A cysteine, the only one in the target, sat at the end of a helix in the middle of the binding site. The target was a bacterial helix-turn-helix domain-containing protein, and the binder a 63-residue minibinder with two helices joined by a loop. All structures and binding outcomes here came from prediction, not from experiment.

Target sequence: MAKQPIYLTKEEREFVENYAKNGSHNAHLITRAKILLTLDRTGKKDHMRISRTAERHDVSRNTVYNIIDDFHNSKDITEFLTRKKRETPPVPAKIDGEVEAHIIALACSEVPEGYSRWTVRLIAEKAVELKIIDSISYVSVHHILKKHNLSLI

Starting binder: SKKEELKAMAMRLKRMKKMRKRLKRIIKKYKSKKVKRLLRRHLKKLEKKMKALKKAYKAKKAQ

A model of the two together, with the target as the first chain:
Amino acid sequence: MAKQPIYLTKEEREFVENYAKNGSHNAHLITRAKILLTLDRTGKKDHMRISRTAERHDVSRNTVYNIIDDFHNSKDITEFLTRKKRETPPVPAKIDGEVEAHIIALACSEVPEGYSRWTVRLIAEKAVELKIIDSISYVSVHHILKKHNLSLI
Amino acid sequence: SKKEELKAMAMRLKRMKKMRKRLKRIIKKYKSKKVKRLLRRHLKKLEKKMKALKKAYKAKKAQ
Repeated sequence: MAKQPIYLTKEEREFVENYAKNGSHNAHLITRAKILLTLDRTGKKDHMRISRTAERHDVSRNTVYNIIDDFHNSKDITEFLTRKKRETPPVPAKIDGEVEAHIIALACSEVPEGYSRWTVRLIAEKAVELKIIDSISYVSVHHILKKHNLSLI
Repeated sequence: SKKEELKAMAMRLKRMKKMRKRLKRIIKKYKSKKVKRLLRRHLKKLEKKMKALKKAYKAKKAQ
């Protein structure tokens, strides 16, 4: 996906700045607004690189790329900030005890053919493939394994 | 070779023994009966595979 520059109008920038100042908003959305302000090229000769932006705001590079895509795909700044799809949030499904048990069972099973060992990423991938859960991050798999003192062989 | 195949079976069984031990430990820590039952189902499947592998090992060694 090609990186497209972000240029905020004066009105958009003022709205986003005011949004980021309001501590009553979700911390996630405040961070999202601050990243957009960092990426705004209006009135600047230079722009901050994606990796530096991610580091500055303590997020993944993927998060920064997604914000860029979301901005360009949103009809206006209000839609971008509020994420009007609250009925189907992009947040992964909650991990209950049954899902956790299936993840543990995977980690205690033989490695799939063609692989030399389990990794947290491979377990996450197989959990989705086997329909244990709709989606799961490798960080979540890591936390489950650590919770049970389960190192991968 | 026969010797290499037997070694591979033994290594596989050793890994399965580690998996069994870990699974038993984790089952003990869970409070939920539903979760314990699920994990015991997996433990039973693992033990069945281990028994089959031990049998295959003995048969191959006897050749």

The binder's first helix lay along the target's Cys108, Glu110 and the stretch from His148 to Ile153. Its second helix faced the target helix running from Gly97 to Ala105. Each round altered the best design so far, called the template. Below, residues numbered up to 63 belong to the binder, and higher numbers to the target.

## Round 1: Position 26

Ile26 to Ala was predicted to bind far worse than the template, the starting design. In the first helix, Ile26 had rested against the target's Ile104, His148 and Leu150. The variant could not be placed reliably, probably because a methyl group was too small to cover this largely nonpolar patch. Ile26 stayed.

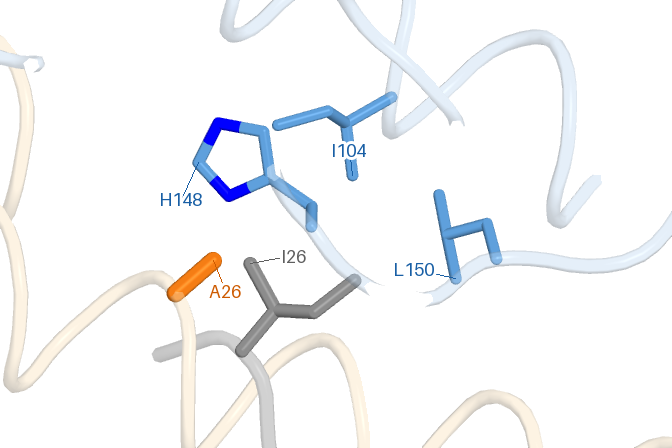
Ile26 to Ala beside Ile104, His148 and Leu150, with the old side chain gray, the new one orange and target residues blue. Throughout, dashed lines are the polar contacts of just the one model drawn; the text goes by what most predictions agree on, which may be fewer bonds.

## Round 2: Position 16

Met16 to His weakened predicted binding and was dropped. Met16, in the first helix, had only grazed the target's Glu110, and the variant had no dependable binding geometry. So faint a contact did not explain the loss.

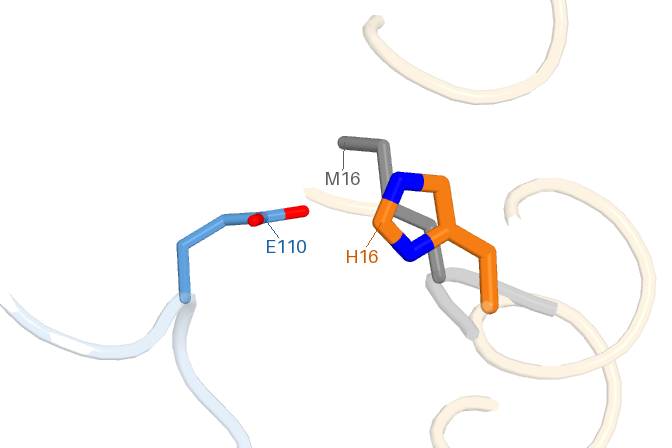
Met16 to His near the target's Glu110.

## Round 3: Position 19

For Met19 to Asn, the computed outcome was strongly positive. Methionine had leaned from the first helix onto the target's Cys108 and Ser109. Asparagine still touched Cys108 and added a hydrogen bond to its backbone. Carbonyls at the end of a helix often lack partners, so a short amide plausibly suited this spot. Asn19 entered the template.

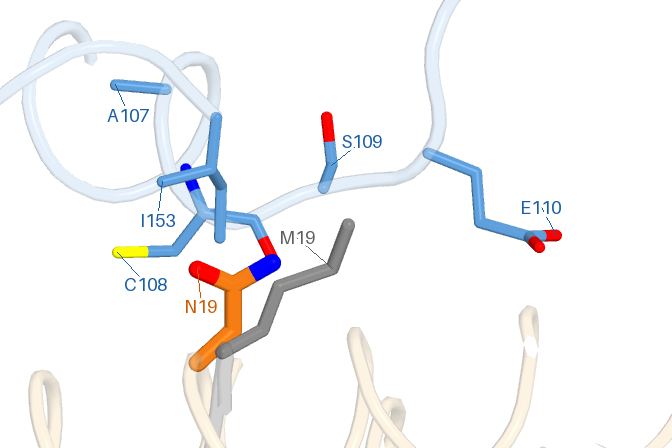
Met19 to Asn with the target's Ala107, Cys108, Ser109, Glu110 and Ile153.

## Round 4: Position 42

His42 to Phe was predicted to bind better, and was kept. From the second helix, histidine had touched only the target's Ala105. Phenylalanine reached His102 as well, while the binder's Leu39 gained contact with Ile104. Alanine leaves a helix face open, and a larger, nonpolar ring probably covered it better.

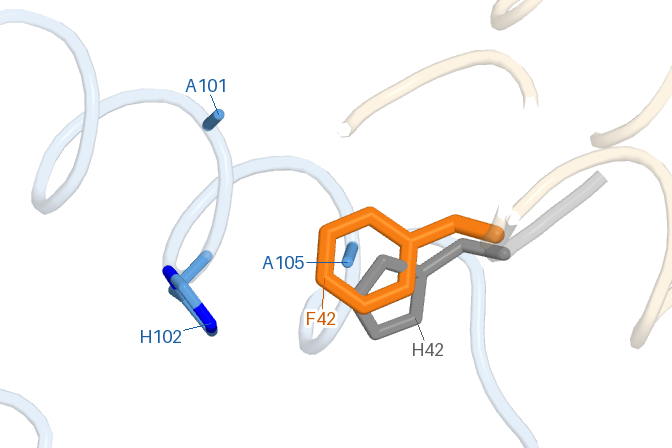
His42 to Phe with the target's Ala101, His102 and Ala105.

## Round 5: Position 22

In predicted binding, Arg22 to Asn was neither a gain nor a loss. Asparagine retained this first-helix position's contact with the target's Leu150 but gave up the hydrogen bond to the Ser151 backbone, and Leu39 slipped off Ile104. Arginine's length and charge appeared dispensable, though the template stayed as it was.

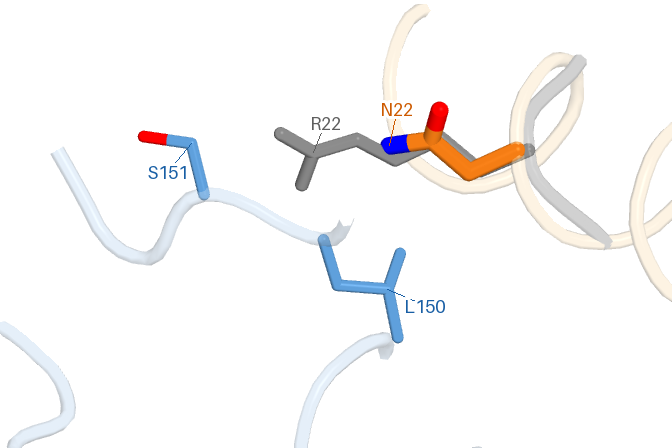
Arg22 to Asn beside the target's Leu150 and Ser151.

## Round 6: Positions 18 and 26

Lys18 to His with Ile26 to Val was predicted to enhance affinity, and both were carried forward. In the first helix, Lys18 had brushed the target's Ile153, whereas histidine found no lasting partner. Valine still met Ile104, His148 and Leu150, suggesting that a smaller branched side chain sufficed where alanine had not.

Elsewhere, the binder's Leu23 left Cys108, Leu38 left His102, and Tyr30 lost its hydrogen bond to His148. The contacts did not explain the gain, and neither substitution could be credited alone.

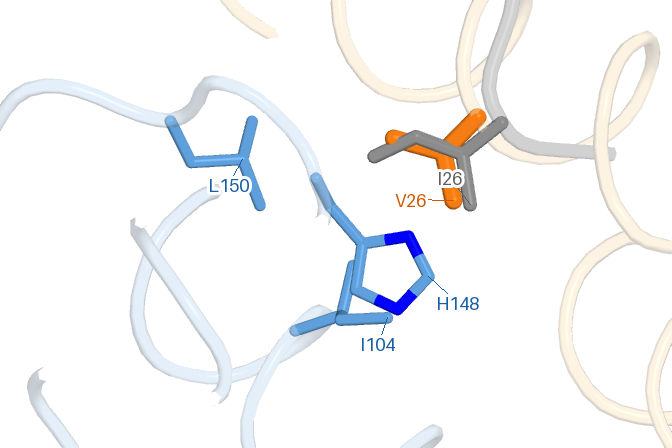
Ile26 to Val against the target's Ile104, His148 and Leu150.

## Round 7: Positions 18, 22, 30 and 35

His18 to Ile, Arg22 to Asn, Tyr30 to Phe and Val35 to Gly together gave computed binding about equivalent to the template's. Ile18 reached the target's Ile153, while Asn22 lost arginine's hydrogen bonds to the Ala107 and Ser151 backbones. In the loop, Phe30 could not hydrogen bond to Glu100, but its ring spread across Gly97, Glu100, Ala101, Ile104 and His148.

In the second helix, Gly35 only skimmed the surface where valine had met Gly97, and Lys34 lost its salt bridge to Glu98. Added nonpolar contact may have offset the lost polar bonds. None of the substitutions was kept.

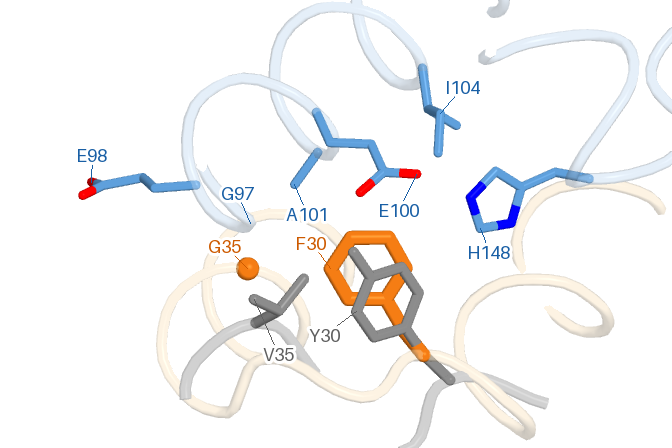
Tyr30 to Phe and Val35 to Gly with the target's Gly97, Glu98, Glu100, Ala101, Ile104 and His148.

## Round 8: Position 38

Leu38 to Phe weakened binding in the model. Leucine, in the second helix, had covered the target's Glu98 and Ala101, while the ring lay over Ala101, His102 and Ala105. The binder's Phe42 shifted from Ala101 and His102 toward Cys108 and Ser109, and Leu39 lost Ile104. In this setting the added bulk seemed to displace useful neighbors. Leu38 stayed.

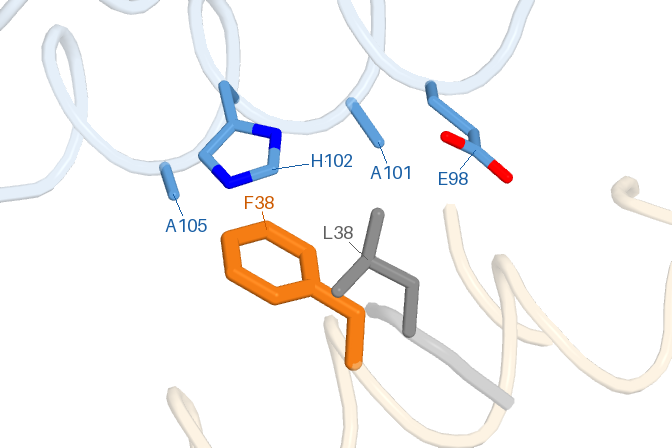
Leu38 to Phe over the target's Glu98, Ala101, His102 and Ala105.

## Round 9: Position 16

The computed result of Met16 to Trp was negative, so methionine remained. Tryptophan kept the contact with the target's Glu110 and added a hydrogen bond to it, and the binder's Arg15 formed a salt bridge there too. Further along, Arg25 lost its hydrogen bond to the His148 backbone. Since histidine had also fared worse, the position may have preferred a flexible chain to a rigid ring.

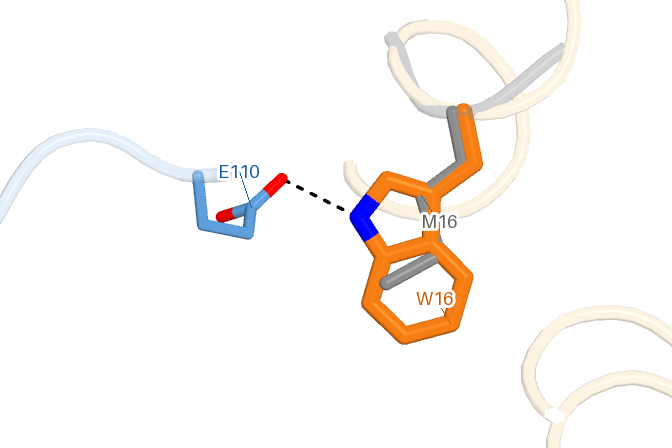
Met16 to Trp beside the target's Glu110.

## Round 10: Positions 23, 30, 38 and 42

Leu23 to Arg, Tyr30 to Phe, Leu38 to Tyr and Phe42 to Met were expected to make binding much worse, and were discarded. No trustworthy complex emerged. Leu23 had lightly touched the target's Ile104 and Cys108, Tyr30 had hydrogen bonded to Glu100, and Leu38 and Phe42 had covered the helix face around Ala101. A charge beside nonpolar Ile104 could have been costly, but no single cause was isolated.

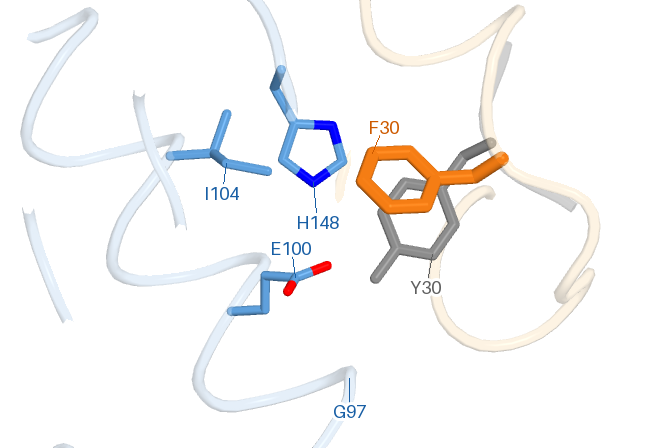
Tyr30 to Phe, with the variant laid onto the earlier design's pose, near the target's Gly97, Glu100, Ile104 and His148.

## Round 11: Positions 38 and 39

Leu38 to His with Leu39 to Phe was a large step backward in predicted binding. Both leucines had touched the target's Ala101, with Leu38 also on Glu98 and Leu39 on Ile104. The variant's placement was uncertain. Adjacent rings, one of them polar, may have fitted this close-packed face poorly. The leucines stayed.

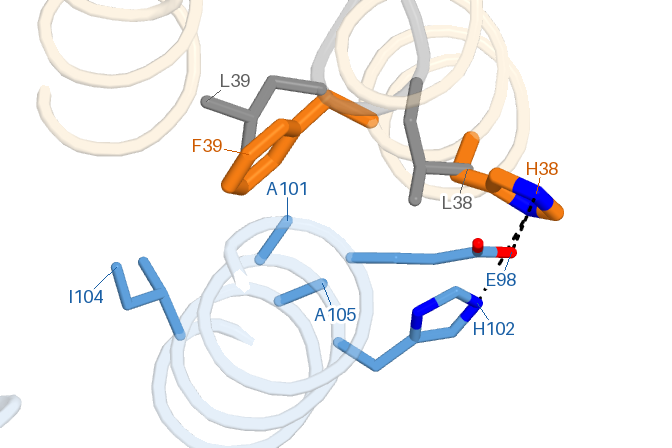
Leu38 to His and Leu39 to Phe with the target's Glu98, Ala101, His102, Ile104 and Ala105.

## Round 12: Positions 30 and 42

Tyr30 to Phe with Phe42 to His was predicted to reduce affinity, and was not kept. Phe30 lay against the target's Glu100, Ile104 and His148 without tyrosine's hydrogen bond. His42 held only Ala105, giving up Ala101 and His102. The loss agreed with round 4, where phenylalanine had beaten histidine at 42, though the missing hydroxyl at 30 may have contributed.

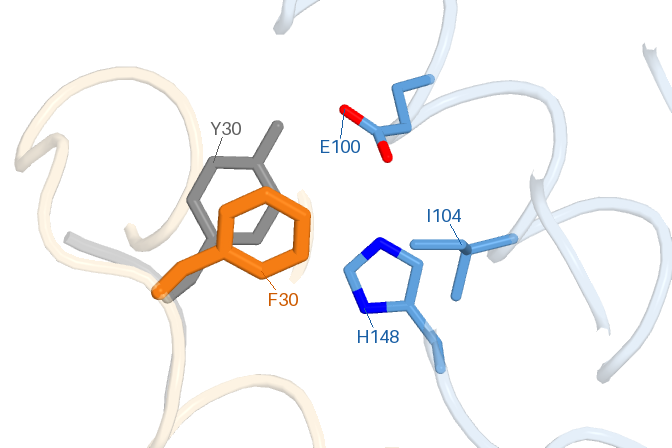
Tyr30 to Phe, with the old binder laid onto the new pose, beside the target's Glu100, Ile104 and His148.

## Round 13: Positions 12 and 42

Arg12 to Gln with Phe42 to Tyr was judged far worse in modelled binding, and the template stood. In the first helix, Arg12's salt bridge with the target's Glu110 became a hydrogen bond from neutral glutamine. Tyr42 hydrogen bonded to His102 and still touched Ala105, but left Ala101. Losing the charge pair or adding a hydroxyl to a nonpolar contact could each have been responsible.

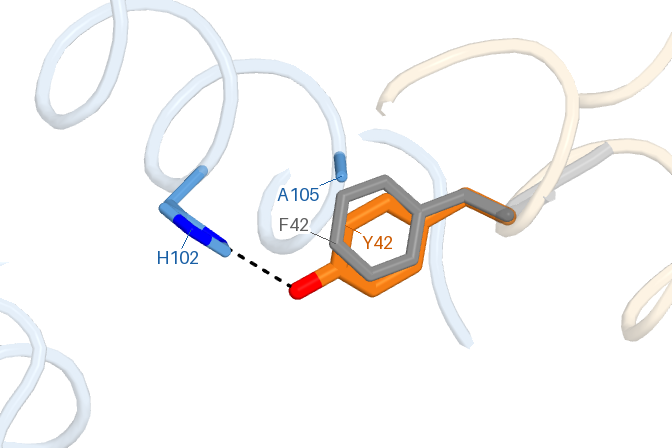
Phe42 to Tyr, with the old binder laid onto the new pose, near the target's His102 and Ala105.

## Round 14: Positions 22 and 35

Arg22 to Met with Val35 to Gly left predicted binding about unchanged, and neither was adopted. Methionine kept the target's Leu150 but could not replace arginine's hydrogen bonds to the backbone. Gly35 made only glancing contact, and the salt bridge from Lys34 to Glu98 again disappeared. New hydrogen bonds, from His18 to the Ser151 backbone and from Tyr30 to the Gly97 backbone, may have compensated.

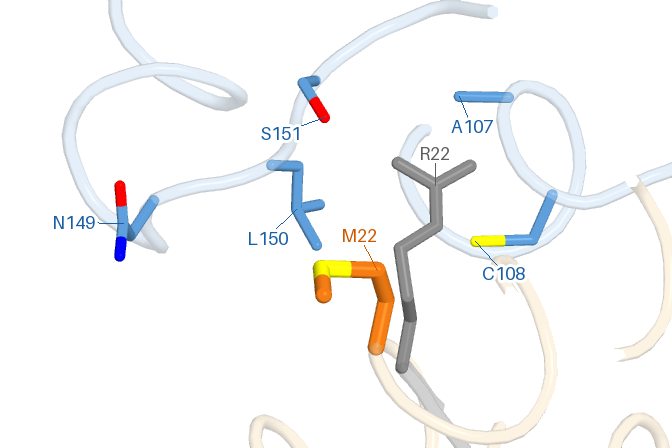
Arg22 to Met among the target's Ala107, Cys108, Asn149, Leu150 and Ser151.

## Round 15: Positions 22, 35, 38 and 55

Arg22 to Gln, Val35 to Gly, Leu38 to Phe and Lys55 to Ala had a positive computed effect, and the set became the template. Gln22 kept the target's Leu150 and lost the bond to Ala107, but hydrogen bonded to both the backbone and side chain of Ser151. Gly35 lay lightly near Gly97, and Phe38 covered Ala101, His102 and Ala105. Position 55, in the second helix, had no stable target contact before or after.

The binder's Arg15 gained hydrogen bonds to the Ser116 and Ile153 backbones, while Val26 lost Ile104 and Lys34 lost its salt bridge. Phe38 alone had been unfavorable in round 8, so its effect may have depended on context. Perhaps removing valine a turn away let the helix accommodate the ring, but no variant tested that pair alone.

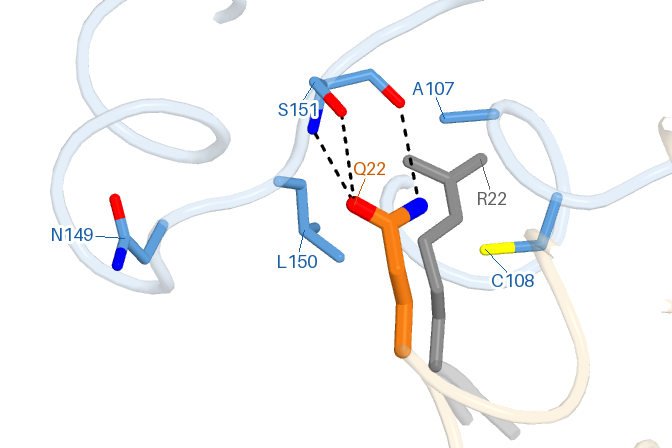
Arg22 to Gln among the target's Ala107, Cys108, Asn149, Leu150 and Ser151.

## Round 16: Positions 32 and 34

Ser32 to Ala with Lys34 to Arg made little difference to computed binding. In the loop, alanine touched the target's Gly97 as serine had. Arg34 turned a simple contact with Glu98 into a salt bridge, but such pairs often yield little where water competes for them. The template was retained.

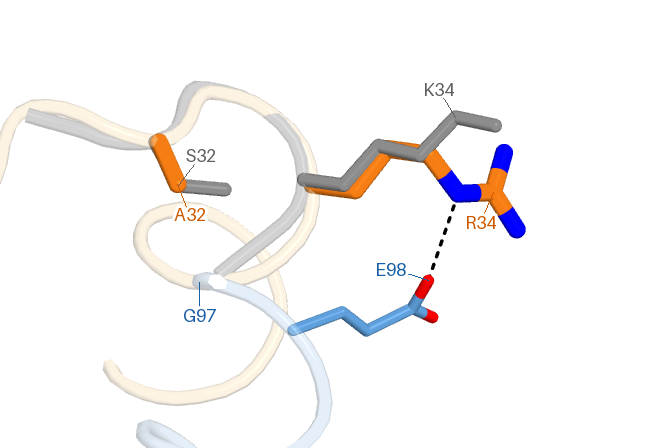
Ser32 to Ala and Lys34 to Arg near the target's Gly97 and Glu98.

## Round 17: Position 38

In the prediction, Phe38 to Tyr neither helped nor hurt binding. Either ring covered the target's Ala101, His102 and Ala105, and the hydroxyl found no hydrogen-bonding partner on the target. The ring itself apparently supplied the contact, and Phe38 stayed.

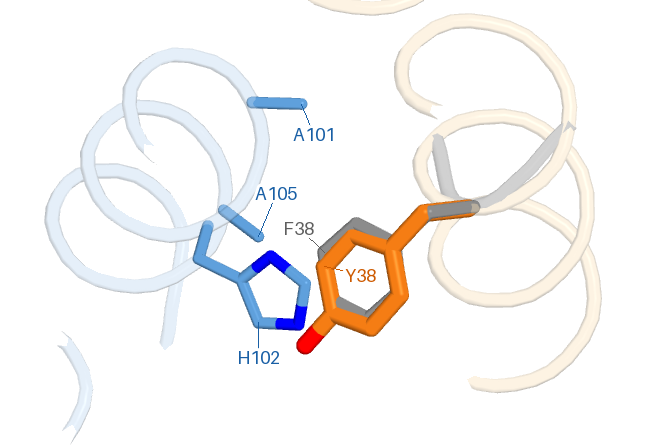
Phe38 to Tyr over the target's Ala101, His102 and Ala105.

## The design and its target

The best design was that of round 15, predicted to bind far better than the start, with a confidently modelled interface. It carried His18, Asn19, Gln22, Val26, Gly35, Phe38, Phe42 and Ala55.

Final binder: SKKEELKAMAMRLKRMKHNRKQLKRVIKKYKSKKGKRFLRRFLKKLEKKMKALKAAYKAKKAQ

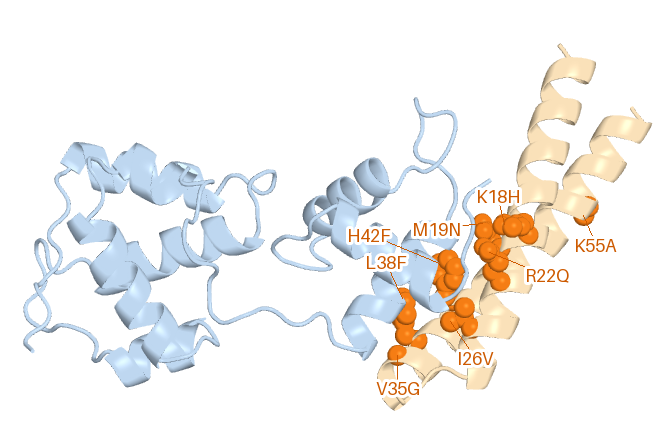
The whole final complex, with the target pale blue, the binder pale orange and side chains differing from the start as orange spheres.

Along the binder's first helix, the predictions favored a short amide at 19 to bond with the target's Cys108 backbone, the clearest single gain. They also favored a branched nonpolar side chain at 26, by Leu150, and flexible methionine at 16. Position 22 tolerated several side chains that kept contact with Leu150. Arg12 paired with Glu110, and Arg15, His18 and Arg25 bonded to target backbone, though their separate worth was not established.

Across the loop and second helix, the predictions favored covering the target's Ala101, Ile104 and Ala105 with Tyr30, Leu39 and a nonpolar ring at 42. A ring at 38 was favored only in the combination that included Gly35, and a salt bridge to Glu98 appeared optional.

They disfavored alanine at 26, histidine or tryptophan at 16, and histidine at 42. With less certainty, since these came in combinations, they also argued against arginine at 23, histidine at 38 beside phenylalanine at 39, and removing the charge at 12 while adding a hydroxyl at 42.